User: A tryptophan on a strand stands out among the acidic and nonpolar residues of this site, on a winged helix-turn-helix transcriptional regulator from Bacillota. The binder is an antibody Fv.

Target sequence: MGQTEISARRFHLLSDPIRLKIILLLRDGEMCVGDLAETLGLSQPKVSYHLKLMHTENLLQRRTEGTWSYYSLTTDVRDWVKKEVDDLLSIAPVAHSN

Starting design: VH: QVQLQESGPGLVKPSETLSLTCTVSGFLVILQWWHWVRQAPGKGLEWLGVIYPFGITRYNTPFTSRLTISVDTSKNQFSLKLSSVTAADTAVYYCARQEDKVLDHWGQGTLVTVSS VL: EIVLTQSPDFQSVTPKEKVTITCRASQSVSNVLHWYQQKPDQSPKLLIKHADELESGIPSRFSGSGSGTDFTLTINSLEAEDAATYYCQQARSALFTFGQGTKLEIK

Modelled complex:
């Protein structure tokens, strides 16, 4: 998978209002799935879907305590975005070899 | 520094609506997590509820039908309304800011008495 | 609801003594347990955050410990100004709760 596809997938995480609300809720520390779902007025499966997408792209980290899953931001979202932009802009220019 | 100041009527009649405002300085109200906590005379602290960024609220279970917390971004304020009050709602009311799951800044508190 | 039970409810203490206050949660709150001091006619003041982190500007005679369900606030060498009511508070749940409070008086 090329860097442009990777970066597009990661930026797409930020294009959903539910995921933006999750980011805002998690700015103040970790929350369990149940609390996120109740706070957002969504079902737990719907919230878990978004959390999994965000966790897969390392925007969130997950911690398990018994049967409870807790999610938190891995870093400041501004830093996460900056790193992705830096990675994208660091790819070598495509040579016109055609 | 962040400063919080409660304001509103100190006396409210039974069955009416208690209405308080917290004026926030040193920080934008829209981007933070704001709480109301009360303390009846001689009693402990009772958490009432929170308003999150983008205006979502959570209320302590006994208050879900009577409590409204809201934000006025133009005045940098957030507010509490508690309907159908009784003498049991007489208390000092505090507003507070949440950071890192902690209530790190509190207002001075305002006494509200519910009496005829 | 996560219930926090403090012990003791009240304690009369002599200056320079060590004071221990406990807080027990009805279910695990991990380390998301905070301690507040409230002096008469004042708003609560944060002392300890996340079980054991001393808030900036708080004297080092205050310390906290614990995790899960059992937590302790310790005052090493009590001073007269420490006469106050102390509350534990959990924020593990989105629905915050406070302990009932522990009142310390100076003999």
């Amino acid at each position: 998978m090329g860097q442009t596809e990777i970066s597009a997938r990661r930026f797409h995480l930020l294009s959903d209002p539910i995921r933006l609300k999750i980011i805002l809720l998690l700015r103040d520390g970790e929350m369990c799935v149940g609390d996120l779902a109740e706070t957002l007025g969504l079902s737990q499966p719907k919230v878990s879907y978004h959390l999994k997408l965000m966790h897969t792209e390392n925007l969130l980290q997950r911690r398990t305590e018994g049967t409870w899953s807790y999610y938190s931001l891995t870093t400041d979202v501004r830093d996460w975005v900056k790193k992705e932009v830096d990675d994208l802009l660091s790819i070598a220019p495509v040579a016109h070899s055609n | 520094q962040v400063q919080l100041q409660e304001s509103g009527p100190g006396l409210v009649k039974p069955s009416e609506t208690l209405s308080l405002t917290c004026t926030v300085s040193g920080f934008l109200v829209i981007l933070q997590w704001w709480h109301w906590v009360r303390q009846a005379p001689g009693k402990g602290l009772e958490w009432l509820g929170v308003i999150y960024p983008f205006g979502i609220t959570r209320y302590n279970t006994p208050f879900t039908s009577r409590l409204t917390i809201s934000v006025d971004t133009s005045k940098n304020q957030f507010s509490l309304k508690l309907s159908s009050v009784t003498a049991a709602d007489t208390a000092v009311y505090y507003c507070a800011r949440q950071e890192d799951k902690v209530l790190d800044h509190w207002g001075q508190g305002t006494l509200v008495t519910v009496s005829s | 609801e996560i219930v926090l039970t403090q012990s003791p409810d009240f304690q009369s203490v002599t200056p320079k003594e060590k004071v221990t206050i406990t807080c027990r949660a009805s279910q695990s709150v991990s380390n998301v347990l905070h301690w507040y001091q409230q002096k008469p006619d004042q708003s609560p003041k944060l002392l300890i955050k996340h079980a054991d982190e001393l808030e900036s500007g708080i004297p080092s005679r205050f310390s906290g410990s614990g995790s899960g369900t059992d937590f302790t606030l310790t005052i090493n060498s009590l001073e007269a100004e420490d006469a106050a009511t102390y509350y534990c508070q959990q924020a593990r749940s989105a629905l915050f709760t406070f302990g009932q409070g522990t009142k310390l008086e100076i003999k």

How should I read the variants?

Reply: Every structure and binding change comes from a computed prediction of the interface, with nothing measured. Each variant is compared with the baseline, the best design so far. Numbering is sequential along each chain, without an antibody scheme.

User: True or false: heavy-chain K101->V is predicted to cost the binder some binding.

Reply: True, predicted binding drops. Neither the starting design nor this CDR-H3 variant can be placed reliably on the target, so contacts cannot explain the loss. The lysine stays.

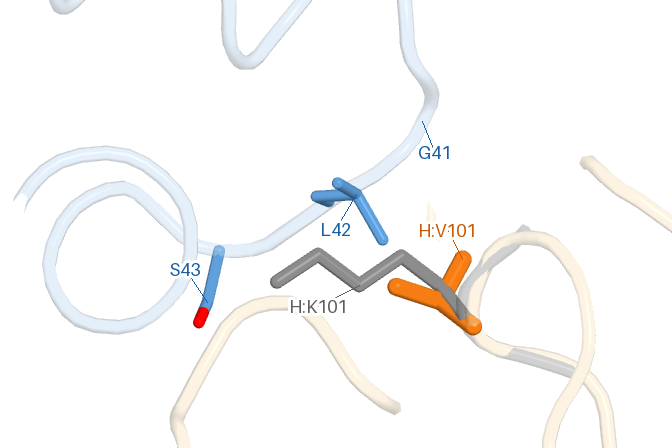
Heavy-chain K101->V near target G41, L42 and S43, with the old binder overlaid on the new pose, the old side chain gray, the new one orange and target residues blue. These views use one predicted model apiece and draw its polar contacts as dashes; the text follows the consensus of the predictions, so the two can differ.

User: Is the heavy-chain W33->S variant a poorer predicted binder than the baseline?

Reply: No, it is about equivalent. The small serine in CDR-H1 finds no consistent partner on the target, and the tryptophan's placement is too uncertain for comparison. The baseline is unchanged.

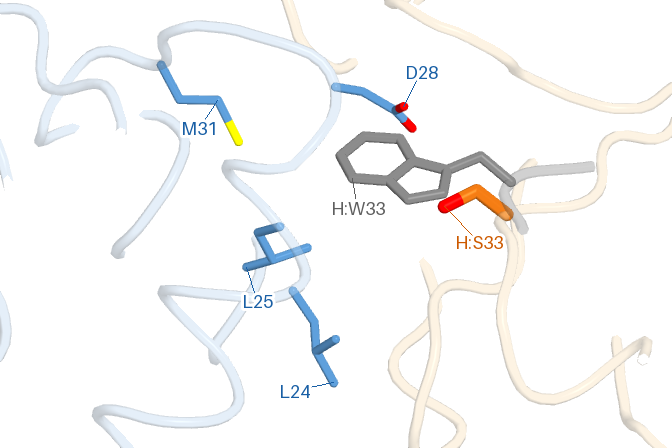
Heavy-chain W33->S with target L24, L25, D28 and M31.

User: Is heavy-chain Y52->H an improvement in modelled binding?

Reply: No, it's a step backward. This CDR-H2 ring becomes smaller and more polar, but neither version has a dependable pose to show why that matters. The tyrosine stays.

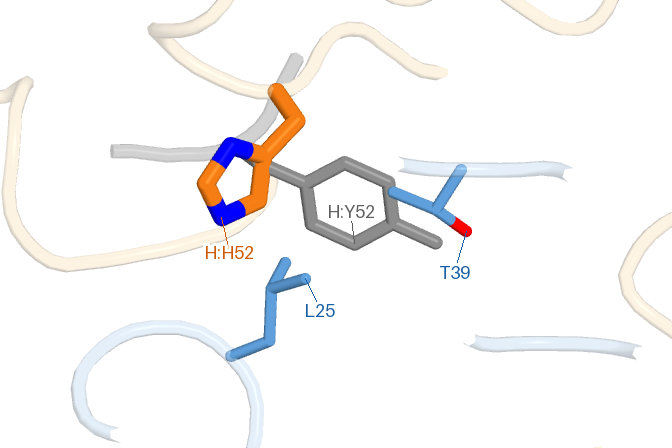
Heavy-chain Y52->H with target L25 and T39.

User: True or false: light-chain R92->L would weaken predicted binding.

Reply: False; it brings a large predicted gain and becomes the baseline. The previously uncertain complex now has a defined pose, with this CDR-L3 leucine against target E30 and Y70. A compact nonpolar side chain plausibly fits the tyrosine ring and the glutamate's carbon stem better than a long, charged arginine.

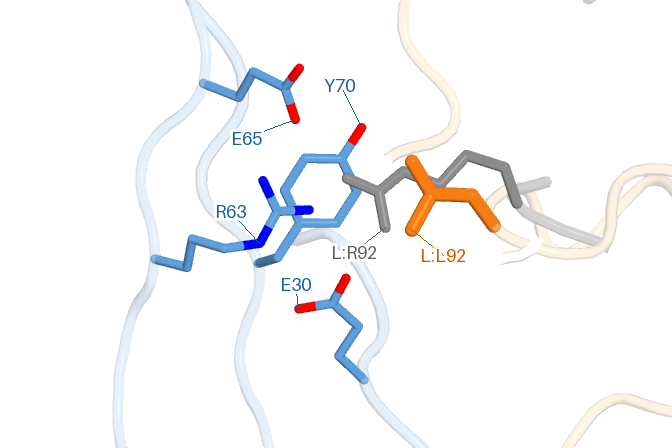
Light-chain R92->L with target E30, R63, E65 and Y70.

User: Is light-chain S28->T expected to make a poorer binder?

Reply: No, an equivalent one. Both hydroxyl side chains hydrogen-bond from CDR-L1 to target E65. Threonine also rests against that glutamate, without evident benefit, so serine remains.

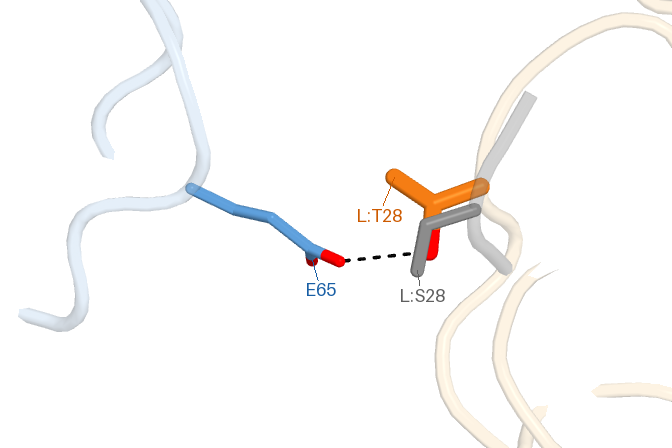
Light-chain S28->T with target E65.

User: Does heavy-chain Q98->L improve on the baseline's predicted binding?

Reply: No, it's a large step backward. The CDR-H3 glutamine lies against target D28 and hydrogen-bonds to it, whereas the leucine variant has no reliable pose. Leucine's side chain cannot donate that bond, which probably makes it a poor neighbor for a carboxylate. Glutamine stays.

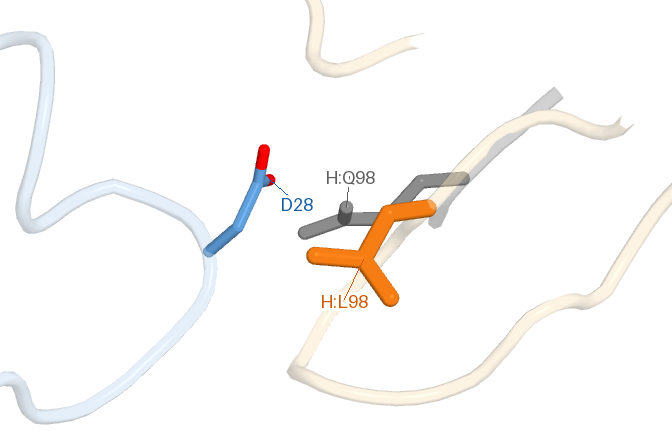
Heavy-chain Q98->L with target D28.

User: True or false: light-chain A94->G would cost some computed binding.

Reply: True, binding is predicted to fall. Glycine keeps the backbone hydrogen bond to target D35 but loses alanine's packing there, and heavy-chain R58 loses its bond to that aspartate's backbone. The missing methyl group and added flexibility may loosen CDR-L3, so alanine is retained.

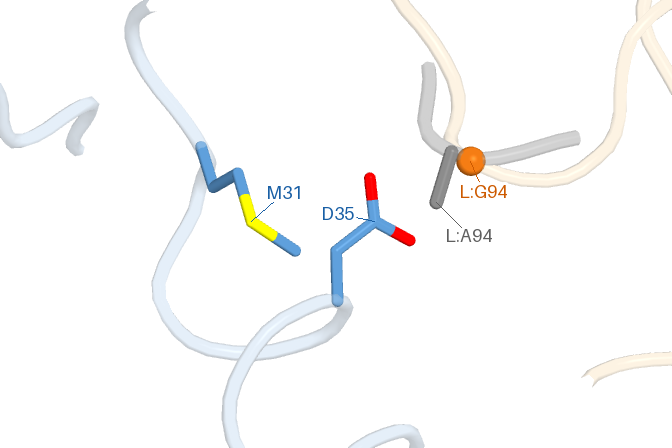
Light-chain A94->G with target M31 and D35.

User: Is heavy-chain L31->E + W33->L + Y52->R, together with light-chain S28->G, a poorer predicted binder?

Reply: Yes, far poorer, and it is dropped. In the baseline, heavy-chain L31 grazes target R27, heavy-chain W33 lies against target R27 and D28, and heavy-chain Y52 meets target L25 and T39. Light-chain S28 hydrogen-bonds to target E65. The variant cannot be placed with confidence. Losing both rings and the serine hydroxyl may contribute, but no single substitution can be blamed.

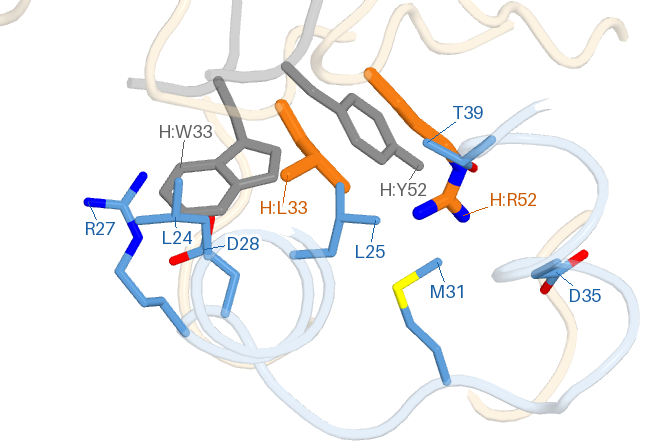
Heavy-chain Y52->R + W33->L with target L24, L25, R27, D28, M31, D35 and T39.

User: Is heavy-chain D100->R an improvement in predicted binding?

Reply: Yes, and it becomes the baseline. Both residues hydrogen-bond to target D28 through their backbone, so direct contacts don't explain the gain. Replacing a negative charge with a positive one in CDR-H3 likely suits this acidic patch.

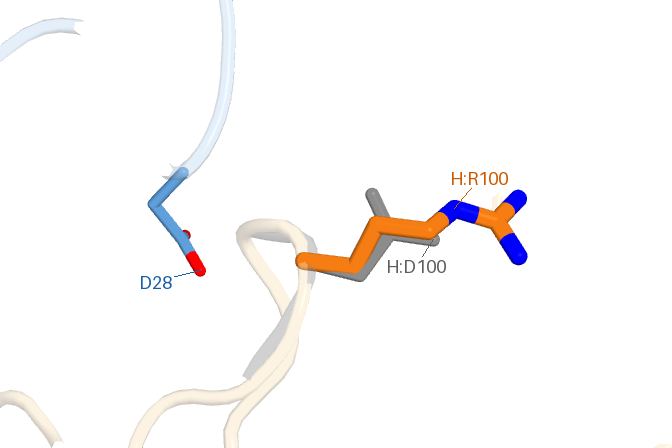
Heavy-chain D100->R with target D28.

User: True or false: light-chain L92->W would reduce modelled binding.

Reply: True, and sharply. Leucine nestles against target E30 and Y70, while tryptophan holds no lasting contact. Heavy-chain W33 also leaves target R27, and heavy-chain R58 loses its salt bridge to target D35 and hydrogen bond to target T39. The ring is probably too bulky, disturbing the wider interface. Leucine stays.

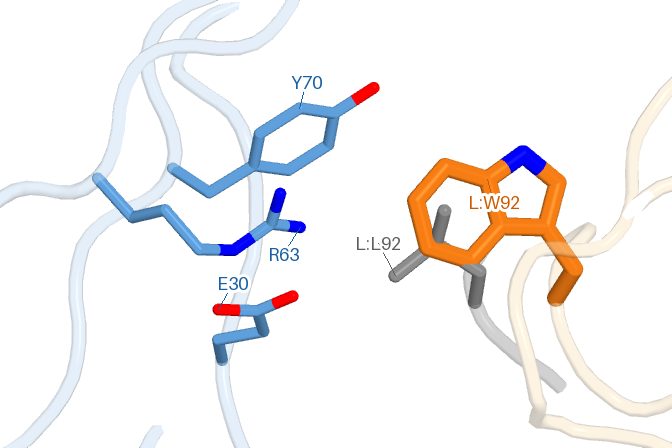
Light-chain L92->W with target E30, R63 and Y70.

User: Is heavy-chain R58->S + light-chain S93->P expected to bind more poorly?

Reply: Yes, much more poorly, so neither substitution is kept. The CDR-H2 arginine forms a salt bridge with target D35, leans on target E38 and T39, and hydrogen-bonds to the latter. Light-chain S93 only brushes target D35. With both replaced, the pose becomes uncertain. Losing the arginine is a plausible cause, but proline could also distort CDR-L3.

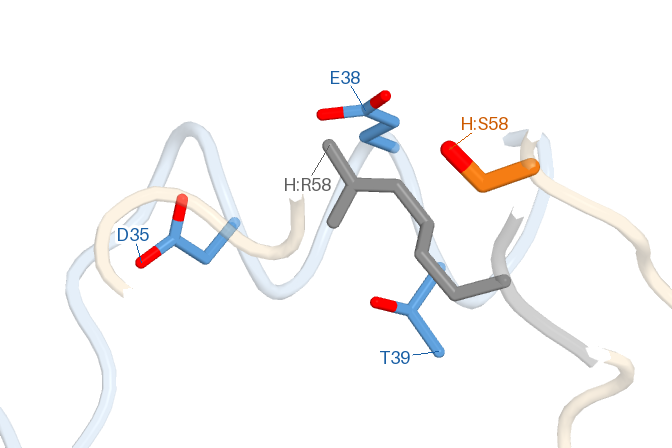
Heavy-chain R58->S with target D35, E38 and T39.

User: Is light-chain E53->T + S93->H an improvement over the baseline?

Reply: Yes, predicted binding improves, and both carry forward. Where serine skims target D35, histidine packs against target W68 and Y70 and hydrogen-bonds to the tyrosine. Heavy-chain W33 also shifts from target R27 to L25. A polar ring seems well suited to the target's aromatic pair. Light-chain position 53 has no stable contact either way, though removing its negative charge could contribute.

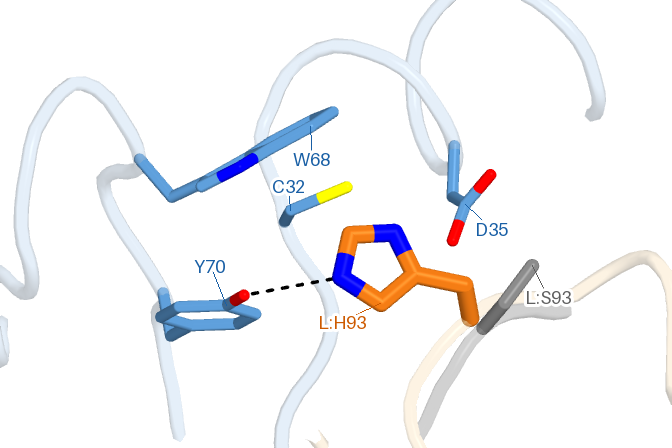
Light-chain S93->H with target C32, D35, W68 and Y70.

User: True or false: heavy-chain L31->K + light-chain N31->R + A94->F + F96->Y would cost some predicted binding.

Reply: False; it gains predicted binding and becomes the baseline. Light-chain F94 keeps alanine's backbone bond and packing with target D35. Heavy-chain position 31 still just grazes target R27, and light-chain positions 31 and 96 remain without steady contacts.

Elsewhere, heavy-chain R58 gains a salt bridge to target E38, while heavy-chain Y52 leaves target T39 to pack against target L24 and hydrogen-bond to its backbone. These shifts and the added positive charge may help, but no substitution's share can be separated.

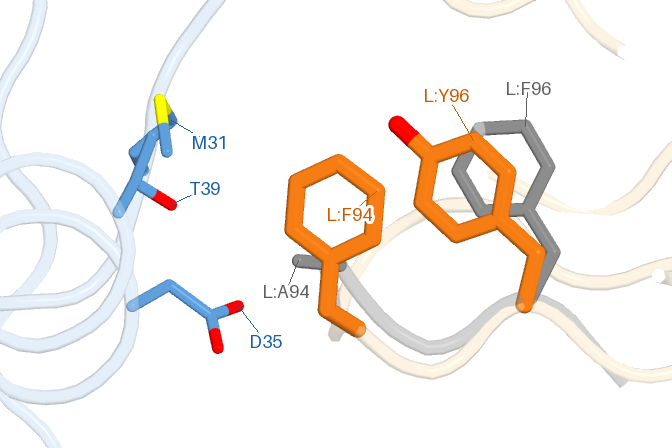
Light-chain A94->F + F96->Y with target M31, D35 and T39.

User: Is heavy-chain W33->N a poorer binder in the predictions?

Reply: No, it is roughly equivalent, and the baseline stands. Tryptophan packs against target L25 and D28, whereas asparagine only brushes target R27 and D28. Heavy-chain Y52 also loses its contacts with target L24. As with serine earlier, the result suggests that the large ring is dispensable.

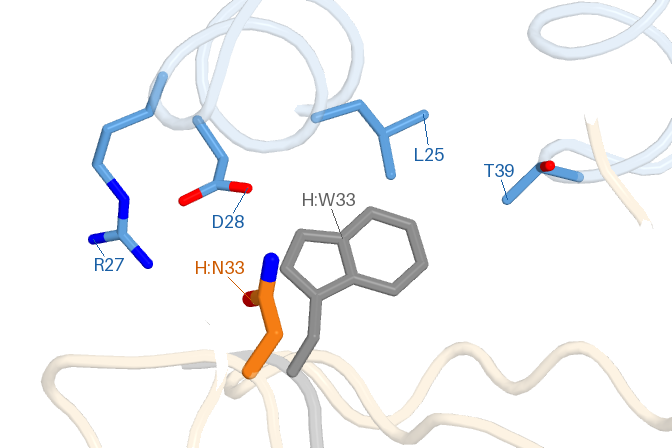
Heavy-chain W33->N with target L25, R27, D28 and T39.

User: Does heavy-chain I30->E + W33->N + F54->A improve computed binding?

Reply: Yes, it's an improvement and is adopted. Heavy-chain position 30 has no regular contact before or after. Heavy-chain N33 and A54 barely reach target D28 and L24, respectively, where the rings they replace pack, and heavy-chain Y52 again lets go of target L24.

In exchange, heavy-chain K31 makes a backbone hydrogen bond to target R27, heavy-chain P53 meets target L24, and heavy-chain I56 meets target K21. Smaller side chains may let the loops settle closer. Since the asparagine alone is neutral, the gain seems to need at least one of the other substitutions.

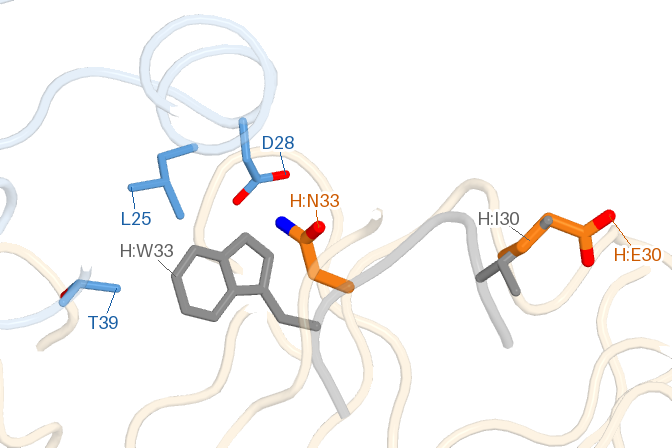
Heavy-chain W33->N + I30->E with target L25, D28 and T39.

User: Which design is best overall?

Reply: That latest baseline, which has a confidently modelled interface and is predicted to bind far better than the start. It carries heavy-chain I30->E + L31->K + W33->N + F54->A + D100->R and light-chain N31->R + E53->T + R92->L + S93->H + A94->F + F96->Y.

Final design: VH: QVQLQESGPGLVKPSETLSLTCTVSGFLVEKQNWHWVRQAPGKGLEWLGVIYPAGITRYNTPFTSRLTISVDTSKNQFSLKLSSVTAADTAVYYCARQERKVLDHWGQGTLVTVSS VL: EIVLTQSPDFQSVTPKEKVTITCRASQSVSRVLHWYQQKPDQSPKLLIKHADTLESGIPSRFSGSGSGTDFTLTINSLEAEDAATYYCQQALHFLYTFGQGTKLEIK

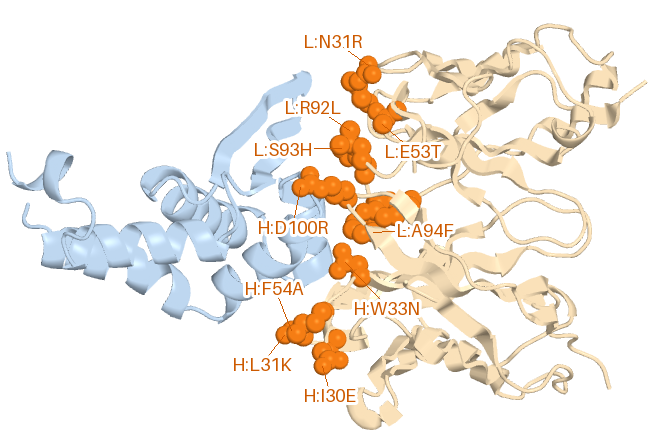
The whole final complex, with the target pale blue, the binder pale orange and side chains that differ from the start as orange spheres.

User: What does this target want from a binder?

Reply: The predictions favor hydrogen-bond donors and positive charge facing its acidic residues. Heavy-chain R58 engages target D35, E38 and T39, while heavy-chain Q98 and the backbones of heavy-chain R100 and K101 bond to target D28. Serine or threonine at light-chain position 28 serves target E65.

They also favor fitted packing from CDR-L3: a medium nonpolar residue, light-chain L92, against target E30 and Y70; a polar ring, light-chain H93, against target C32, W68 and Y70; and a nonpolar side chain, light-chain F94, against target M31 and D35. Heavy-chain Y52, P53 and I56 cover the target helix bearing K21, L24 and L25. Support for the light-chain histidine and phenylalanine comes only from combined substitutions.

The predictions argue against arginine or tryptophan at light-chain position 92, glycine at light-chain 94, leucine at heavy-chain 98 and aspartate at heavy-chain 100. With less structural certainty, they also discourage replacing heavy-chain Y52, R58 or K101.